**Interviewer:** What is the target, and where does the binder sit?

**Designer:** It is a transposable element P transposase-like GTP-binding insertion domain-containing protein from the tick Haemaphysalis longicornis, possibly just one domain of it. The site is largely helical, with hydrophobic side chains among polar and charged ones. All structures here, and every gain, loss or lack of effect, are computed rather than measured.

**Interviewer:** The target sequence is: MNAAFYIFFSDFPHLMKNVRNGFLETGYDTPKGNVHAGFIKEAWENDRSSVTLKVMPHISRLHLYPNGFEKMRVGPALRLFSEEVLKGLYFYRSQVEKVYGPARETEAFILRMSKLIAIMTSRCAKTSLRPDSANAAYLKEFLIFLNEWELVHIRD

The starting minibinder, 91 residues long, is: MSDDEERELERRRRRLVRALGETRIILGAIAIILPALLAMHANDPDSPEIIELIAEAMRQYRRAVRREEELLRRLERVDDEMARARRRRRR

Predicted structure:
Amino acid sequence: MNAAFYIFFSDFPHLMKNVRNGFLETGYDTPKGNVHAGFIKEAWENDRSSVTLKVMPHISRLHLYPNGFEKMRVGPALRLFSEEVLKGLYFYRSQVEKVYGPARETEAFILRMSKLIAIMTSRCAKTSLRPDSANAAYLKEFLIFLNEWELVHIRD
Amino acid sequence: MSDDEERELERRRRRLVRALGETRIILGAIAIILPALLAMHANDPDSPEIIELIAEAMRQYRRAVRREEELLRRLERVDDEMARARRRRRR
Repeated sequence: MNAAFYIFFSDFPHLMKNVRNGFLETGYDTPKGNVHAGFIKEAWENDRSSVTLKVMPHISRLHLYPNGFEKMRVGPALRLFSEEVLKGLYFYRSQVEKVYGPARETEAFILRMSKLIAIMTSRCAKTSLRPDSANAAYLKEFLIFLNEWELVHIRD
Repeated sequence: MSDDEERELERRRRRLVRALGETRIILGAIAIILPALLAMHANDPDSPEIIELIAEAMRQYRRAVRREEELLRRLERVDDEMARARRRRRR
């Protein structure tokens, strides 16, 4: 019997903080384009200017412009890769795309991370890791993405 | 002249550090995914799909380890070039 399940959860917060930090700082060169936080920041600026209903009411400067202490927290990283942010990007897509071009790849990246978070933080972890086709399909797609991402960086 | 050389070495170094960081994210992601696949395998040992995913994850992990090692060697060479350039300026 191994303790891989316990070790698995020990490493997840560290991964998410690293993913958040790189995403905020430089973004990532993925197979179909650069993904970066600028898309979210632009959507957020439009949302904070709204005098009525906020689409991203739980996103603040803490998530987008964290200081050194705030970067130590995993919670803001999980919120950055959330359904709330996806809704914000969808709602403000035309405004965001005028500034940065197509938002599709950044939306796809956030969705991939959101699904990984859902799998890794499920309260019924034993049932979420059963071999149903949805979870296996998500992990397969994630591996395909990781493979293609690394191939972008193979240079002589 | 010498400012351009040092600027180019710094740009190359930044590109290598970025690539190294992304490679380490990929390594970390596979390290998270692999135990999840192993747990799925334990619950469905006859699934050829789960077995193939585990094999693929291992292939990607080994490749990313080799990539990390190569990036570290390249980074070392850039640092050596910068040190030599700085020694040439102290005459």

How do they meet?

**Designer:** The binder's first helix lays Ile25, Ile26, Ala29, Ile32, Ile33 and Met40 against mostly hydrophobic target residues. Its second helix adds polar contacts through Gln60, Arg63 and Arg67. Each candidate makes changes to the baseline, the best binder so far, and is compared with it.

**Interviewer:** What does Ile30Val/Ala64Glu do?

**Designer:** It is predicted to weaken binding and is dropped. On the first helix, either side chain at position 30 only grazes target Leu146. On the second, Ala64 hardly reaches target Glu150, whereas Glu64 presses against it. Charge repulsion or crowding could be responsible, though the two changes are not separated.

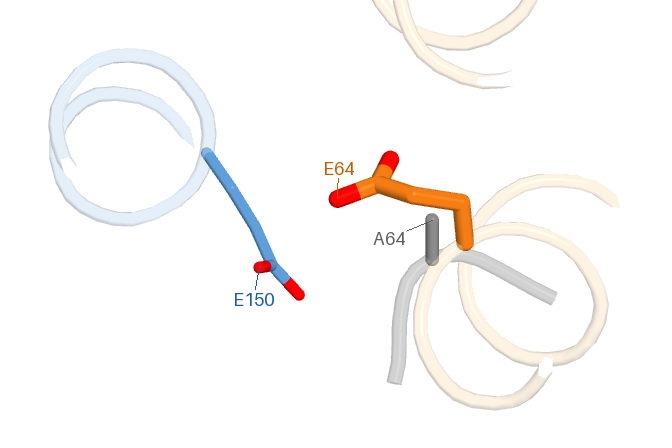
Ala64Glu beside target Glu150, with the old side chain gray, the new one orange and target residues blue. The close-ups each come from a single predicted structure, whose polar contacts are dashed; some don't hold up in repeat predictions, and the text doesn't count them.

**Interviewer:** And Ala29Leu, on the first helix?

**Designer:** This is predicted to strengthen binding and becomes the baseline. Alanine rests only on target Leu146, while leucine also reaches Leu15, Met113 and Phe142. It probably fills a hydrophobic hollow that a methyl group leaves mostly empty, outweighing a hydrogen bond lost between binder Gln60 and the target's Asn147 backbone.

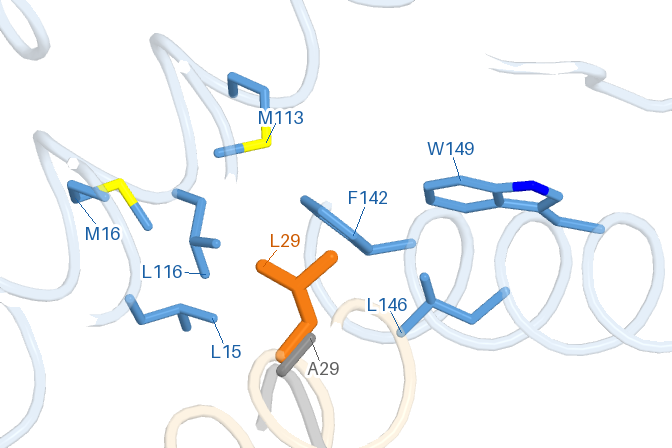
Ala29Leu among target residues including Leu15, Met113, Phe142 and Leu146.

**Interviewer:** How does Ile33Tyr/Arg67Tyr compare?

**Designer:** The pair is predicted to destabilize the complex, so the baseline stands. Tyr67 repeats arginine's contacts with target His153 and Ile154. Tyr33 keeps target Leu139 and Phe142 but trades Leu143 for Leu116 and Tyr138, and binder Leu29 loses target Met113. The larger ring at 33 may disturb the neighboring packing, although neither change is tested alone.

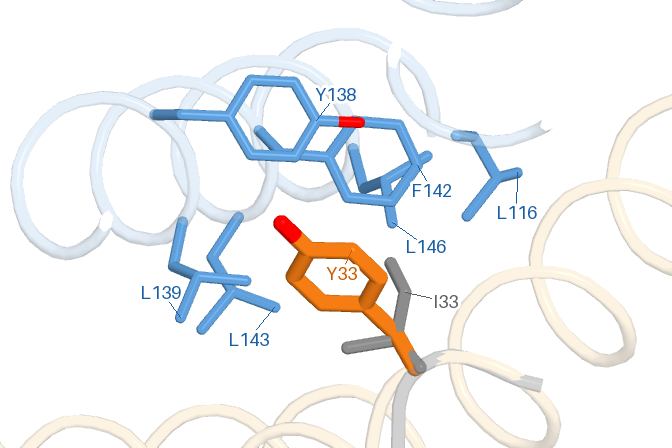
Ile33Tyr with target Leu116, Tyr138, Leu139, Phe142, Leu143 and Leu146.

**Interviewer:** What about Arg63Thr, on the second helix?

**Designer:** Predicted binding is about the same, and arginine stays. Arg63 hydrogen-bonds to target Asn147, while the shorter threonine has no lasting contact. That bond seems to add little, perhaps because water can satisfy the same groups.

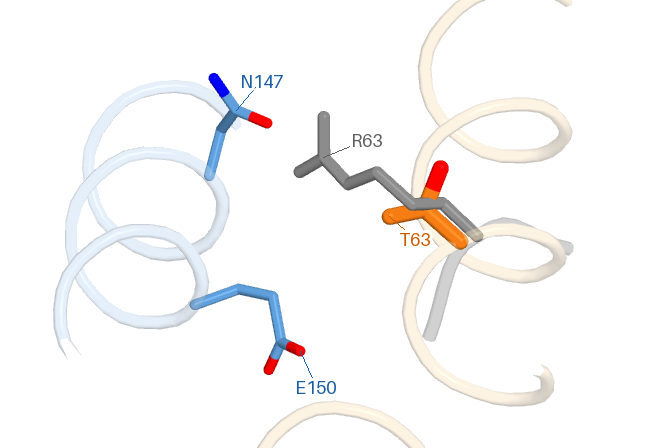
Arg63Thr with target Asn147 and Glu150.

**Interviewer:** Farther along that helix, what comes of Arg67Asn/Leu71Tyr?

**Designer:** Together they are predicted to stabilize the complex, and both join Leu29 in the baseline. Arg67 hydrogen-bonds to the backbone of target His153. Asn67 bonds to target Glu150 instead, its amide a suitable donor for a carboxylate, and still lies against target Ile154. Tyr71 brushes target His153 and Ile154, where leucine makes no steady contact. Either change, or both, could supply the gain.

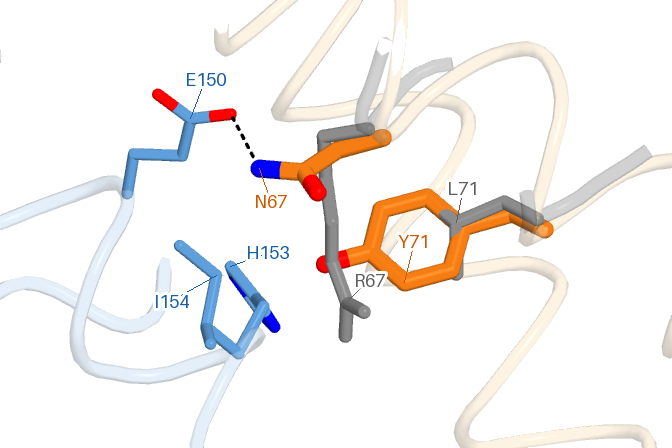
Arg67Asn/Leu71Tyr with target Glu150, His153 and Ile154.

**Interviewer:** What happens with Leu38Gly, on the first helix?

**Designer:** The complex is predicted to be about as stable, and the change is not kept. Neither residue holds a contact with the target, so removing the side chain apparently costs the interface little.

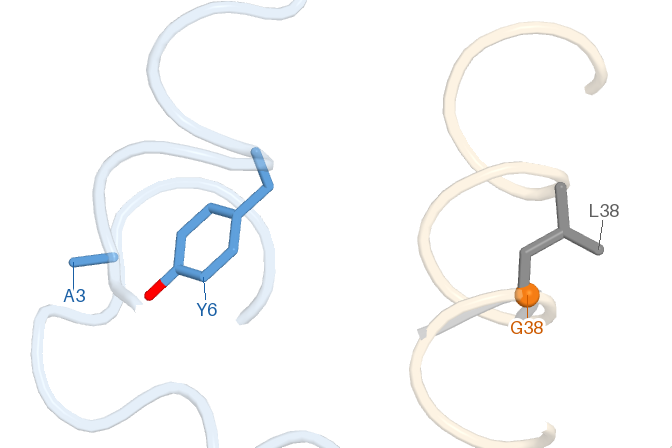
Leu38Gly with target Ala3 and Tyr6.

**Interviewer:** And in combination, as Pro35Met/Leu38Gly?

**Designer:** Binding is expected to stay level, so neither is adopted. Pro35 has no steady partner in the baseline, whereas Met35 rests against target Phe9, and Gly38 now skims target Phe5. These added contacts near the start of the target chain bring no clear benefit.

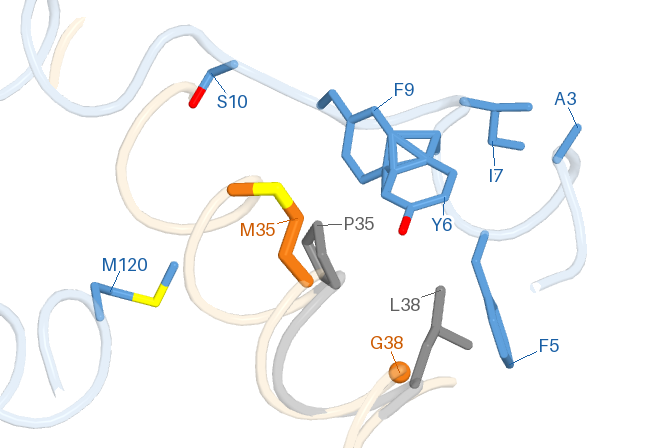
Pro35Met/Leu38Gly with target residues including Phe5, Tyr6 and Phe9.

**Interviewer:** What is the effect of Asn43Asp, at the end of the first helix?

**Designer:** It is neutral for predicted binding, and asparagine remains. Asn43 lightly touches target Lys126, Leu129 and Pro131. Aspartate sits near the like-charged target Asp132, and binder Asp44 loses its contact with target Pro131. Both look unfavorable, so this loop region may be forgiving.

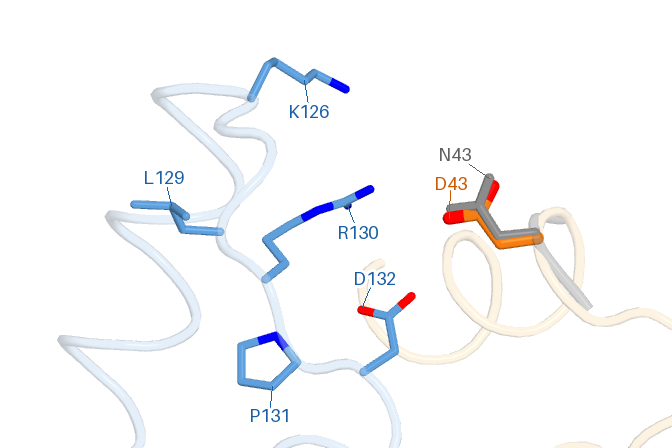
Asn43Asp with target Lys126, Leu129, Arg130, Pro131 and Asp132.

**Interviewer:** How about Ala31Gln?

**Designer:** Computed stability hardly moves, and the baseline holds. This first-helix alanine has no regular target partner, and the longer glutamine only just reaches target Ile7, probably too lightly to matter.

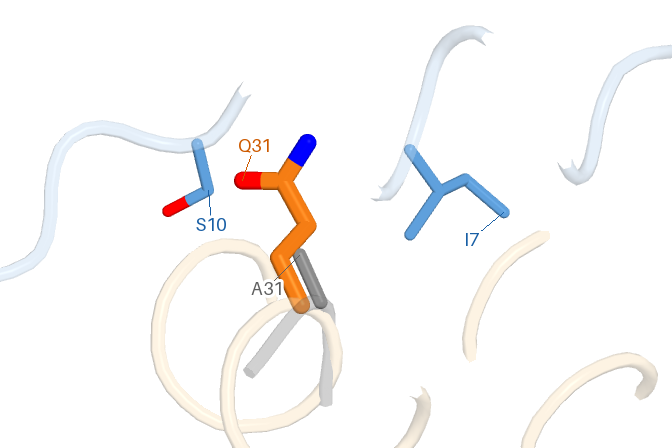
Ala31Gln with target Ile7 and Ser10.

**Interviewer:** What does Ile26Tyr/Ala57Phe do, with a change on each helix?

**Designer:** It is predicted to weaken binding greatly and is discarded. Ile26 nestles against target Leu146, Trp149 and Glu150; tyrosine gains a hydrogen bond to Glu150 but loses Trp149. Phe57 meets target Leu143, as alanine does, while binder Ile33 loses that partner and binder Leu29 loses target Met113. One or both rings may wedge closely fitted surfaces apart, at a cost the new hydrogen bond cannot repay.

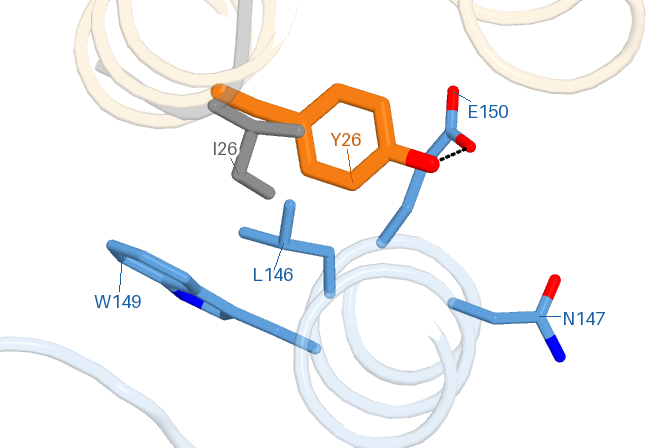
Ile26Tyr with target Leu146, Asn147, Trp149 and Glu150.

**Interviewer:** And Ala31Gln/Met58Gln?

**Designer:** No real shift in binding is predicted, and neither carries forward. Gln31 adds only a glancing contact with target Phe9. Position 58, on the second helix, does not engage the target with either side chain.

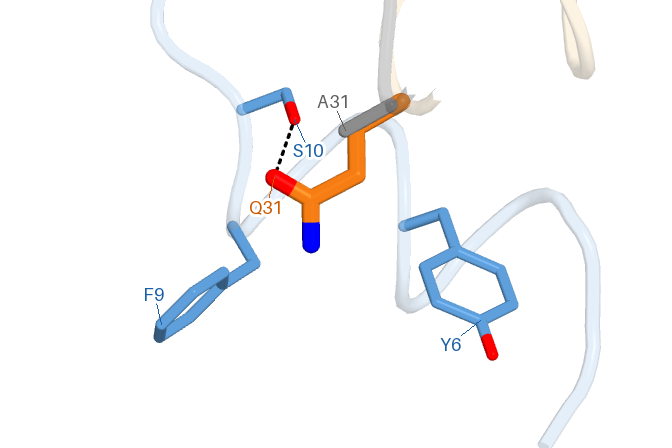
Ala31Gln with target Tyr6, Phe9 and Ser10.

**Interviewer:** How does Ile25Phe/Leu53Phe fare?

**Designer:** This candidate is predicted to destabilize the complex severely and is set aside. Phe25 keeps target Asn18 and Val19 but exchanges Trp149 for Tyr28. On the second helix, Leu53 lies against target Lys140, and phenylalanine adds Leu139 and Leu143. Meanwhile binder Leu29 loses target Met113, and binder Gln60 loses its hydrogen bond to the target's Leu143 backbone. The extra bulk seems to gain local contacts at the expense of the wider fit, though either ring could be responsible.

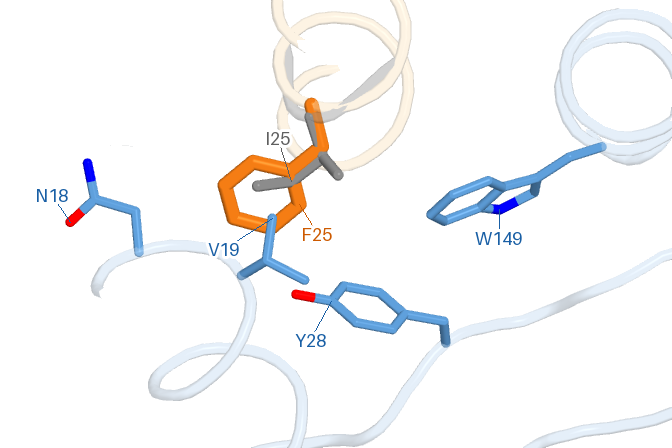
Ile25Phe with target Asn18, Val19, Tyr28 and Trp149.

**Interviewer:** What about Ala39Ser, on the first helix?

**Designer:** Modelled binding is essentially unchanged, so alanine stays. Both small side chains graze target Leu129, and serine also brushes target Ser128, but its hydroxyl finds no steady hydrogen bond across the interface.

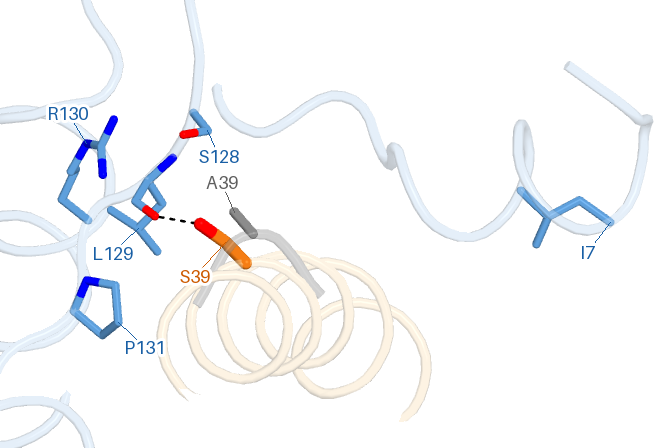
Ala39Ser with target Ile7, Ser128, Leu129, Arg130 and Pro131.

**Interviewer:** And Ala64Tyr?

**Designer:** Tyrosine there is predicted to weaken binding and is not retained. Where alanine scarcely meets target Glu150, it leans on Glu150 and Leu146 and hydrogen-bonds to the latter's backbone. However, binder Ile25 loses target Trp149. Taken with the earlier glutamate candidate, this suggests that larger side chains at 64 disturb how the helices sit.

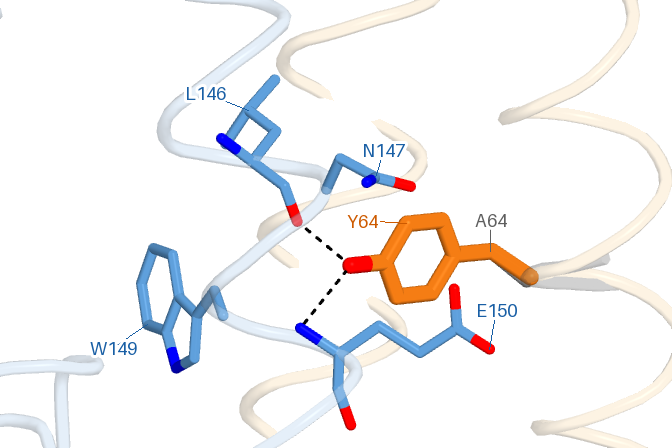
Ala64Tyr with target Leu146, Asn147, Trp149 and Glu150.

**Interviewer:** What comes of Gly28Ala/Ala31Gln, both on the first helix?

**Designer:** Predicted stability is much the same, and the baseline stays. Ala28 firms up glycine's faint contact with target Leu15, and Gln31 skims target Ser10 and Leu15. Binder Leu29 swaps target Leu15 for Val19, so the packing seems redistributed with little net gain.

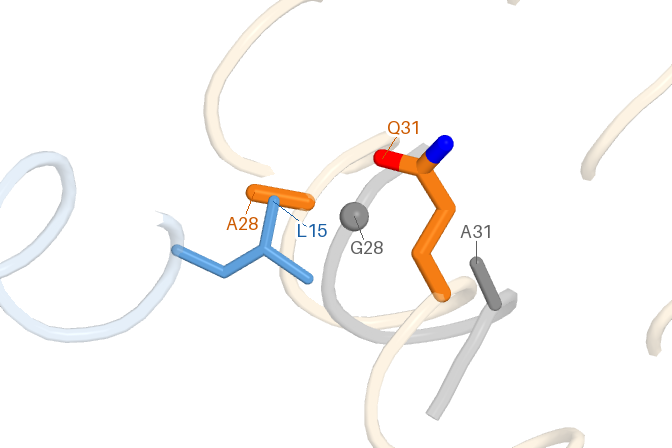
Gly28Ala/Ala31Gln with target Leu15.

**Interviewer:** How does Ile26Phe/Leu53Trp compare?

**Designer:** It is predicted to weaken binding by a wide margin, and both changes are dropped. Phe26 keeps target Trp149 and Glu150 but leaves Leu146 for His153. Trp53 extends beyond target Lys140 to Leu143 and Ile144. Binder Ile25 loses target Trp149, and binder Arg18 and Glu22 lose contacts with target Asp29. Rings may again be too bulky here, although neither position is ever changed alone.

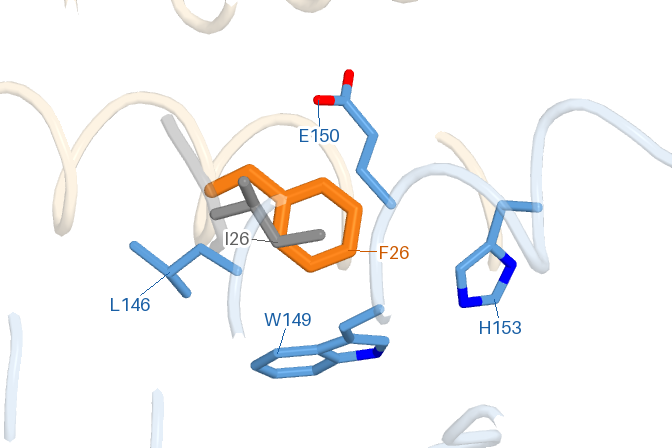
Ile26Phe with target Leu146, Trp149, Glu150 and His153.

**Interviewer:** What does Ile33Val/Pro35Met do?

**Designer:** It leaves predicted binding about where it is and is not taken up. Valine keeps isoleucine's contacts with target Leu139, Phe142 and Leu143, suggesting that a similar branched shape suffices. Met35 adds only light contact with target Phe8 and Phe9.

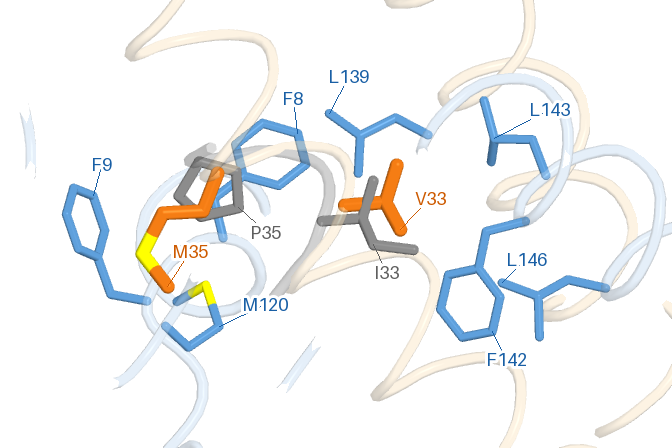
Ile33Val/Pro35Met with target residues including Phe8, Phe9, Leu139, Phe142 and Leu143.

**Interviewer:** Which design is best overall?

**Designer:** The one carrying Ala29Leu/Arg67Asn/Leu71Tyr. These changes are predicted to strengthen binding greatly over the start, and the interface is modelled with confidence.

Its sequence is: MSDDEERELERRRRRLVRALGETRIILGLIAIILPALLAMHANDPDSPEIIELIAEAMRQYRRAVRNEEEYLRRLERVDDEMARARRRRRR

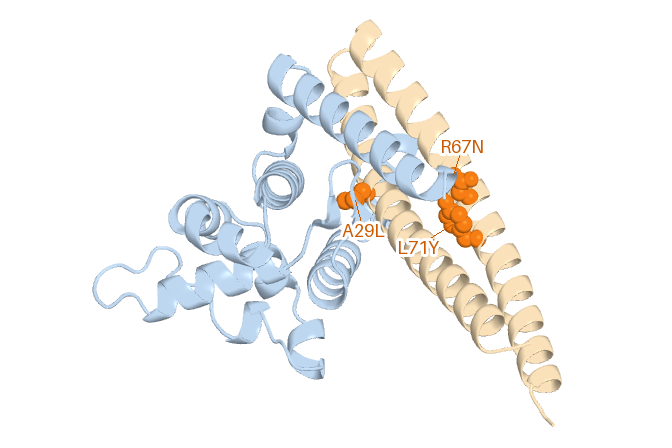
The whole final complex, with the target pale blue, the binder pale orange and side chains that differ from the start as orange spheres.

**Interviewer:** So what does this target want from a binder?

**Designer:** The predictions favor an aliphatic face on the first helix. The clearest evidence is for leucine at 29, reaching target Leu15, Met113, Phe142 and Leu146. Around it, binder Ile25 and Ile26 cover target Trp149, and Ile33, where valine also seems acceptable, covers target Leu139, Phe142 and Leu143. Binder Ile32, Leu37 and Met40 extend that face, and Arg18 and Glu22 add polar contacts, though none of these five is varied.

On the second helix, the predictions favor keeping alanine at 64 and pairing Asn67 with Tyr71 near target Glu150, His153 and Ile154. The changes tried at binder positions 28, 31, 35, 38, 39, 43, 58 and 63 make little difference.

They argue against bulk at 64, and possibly negative charge there. They also disfavor candidates with aromatic rings at 25, 26, 33, 53 or 57, although that evidence comes entirely from paired changes. A larger side chain appears to help where it fills available space and leaves its neighbors' packing intact.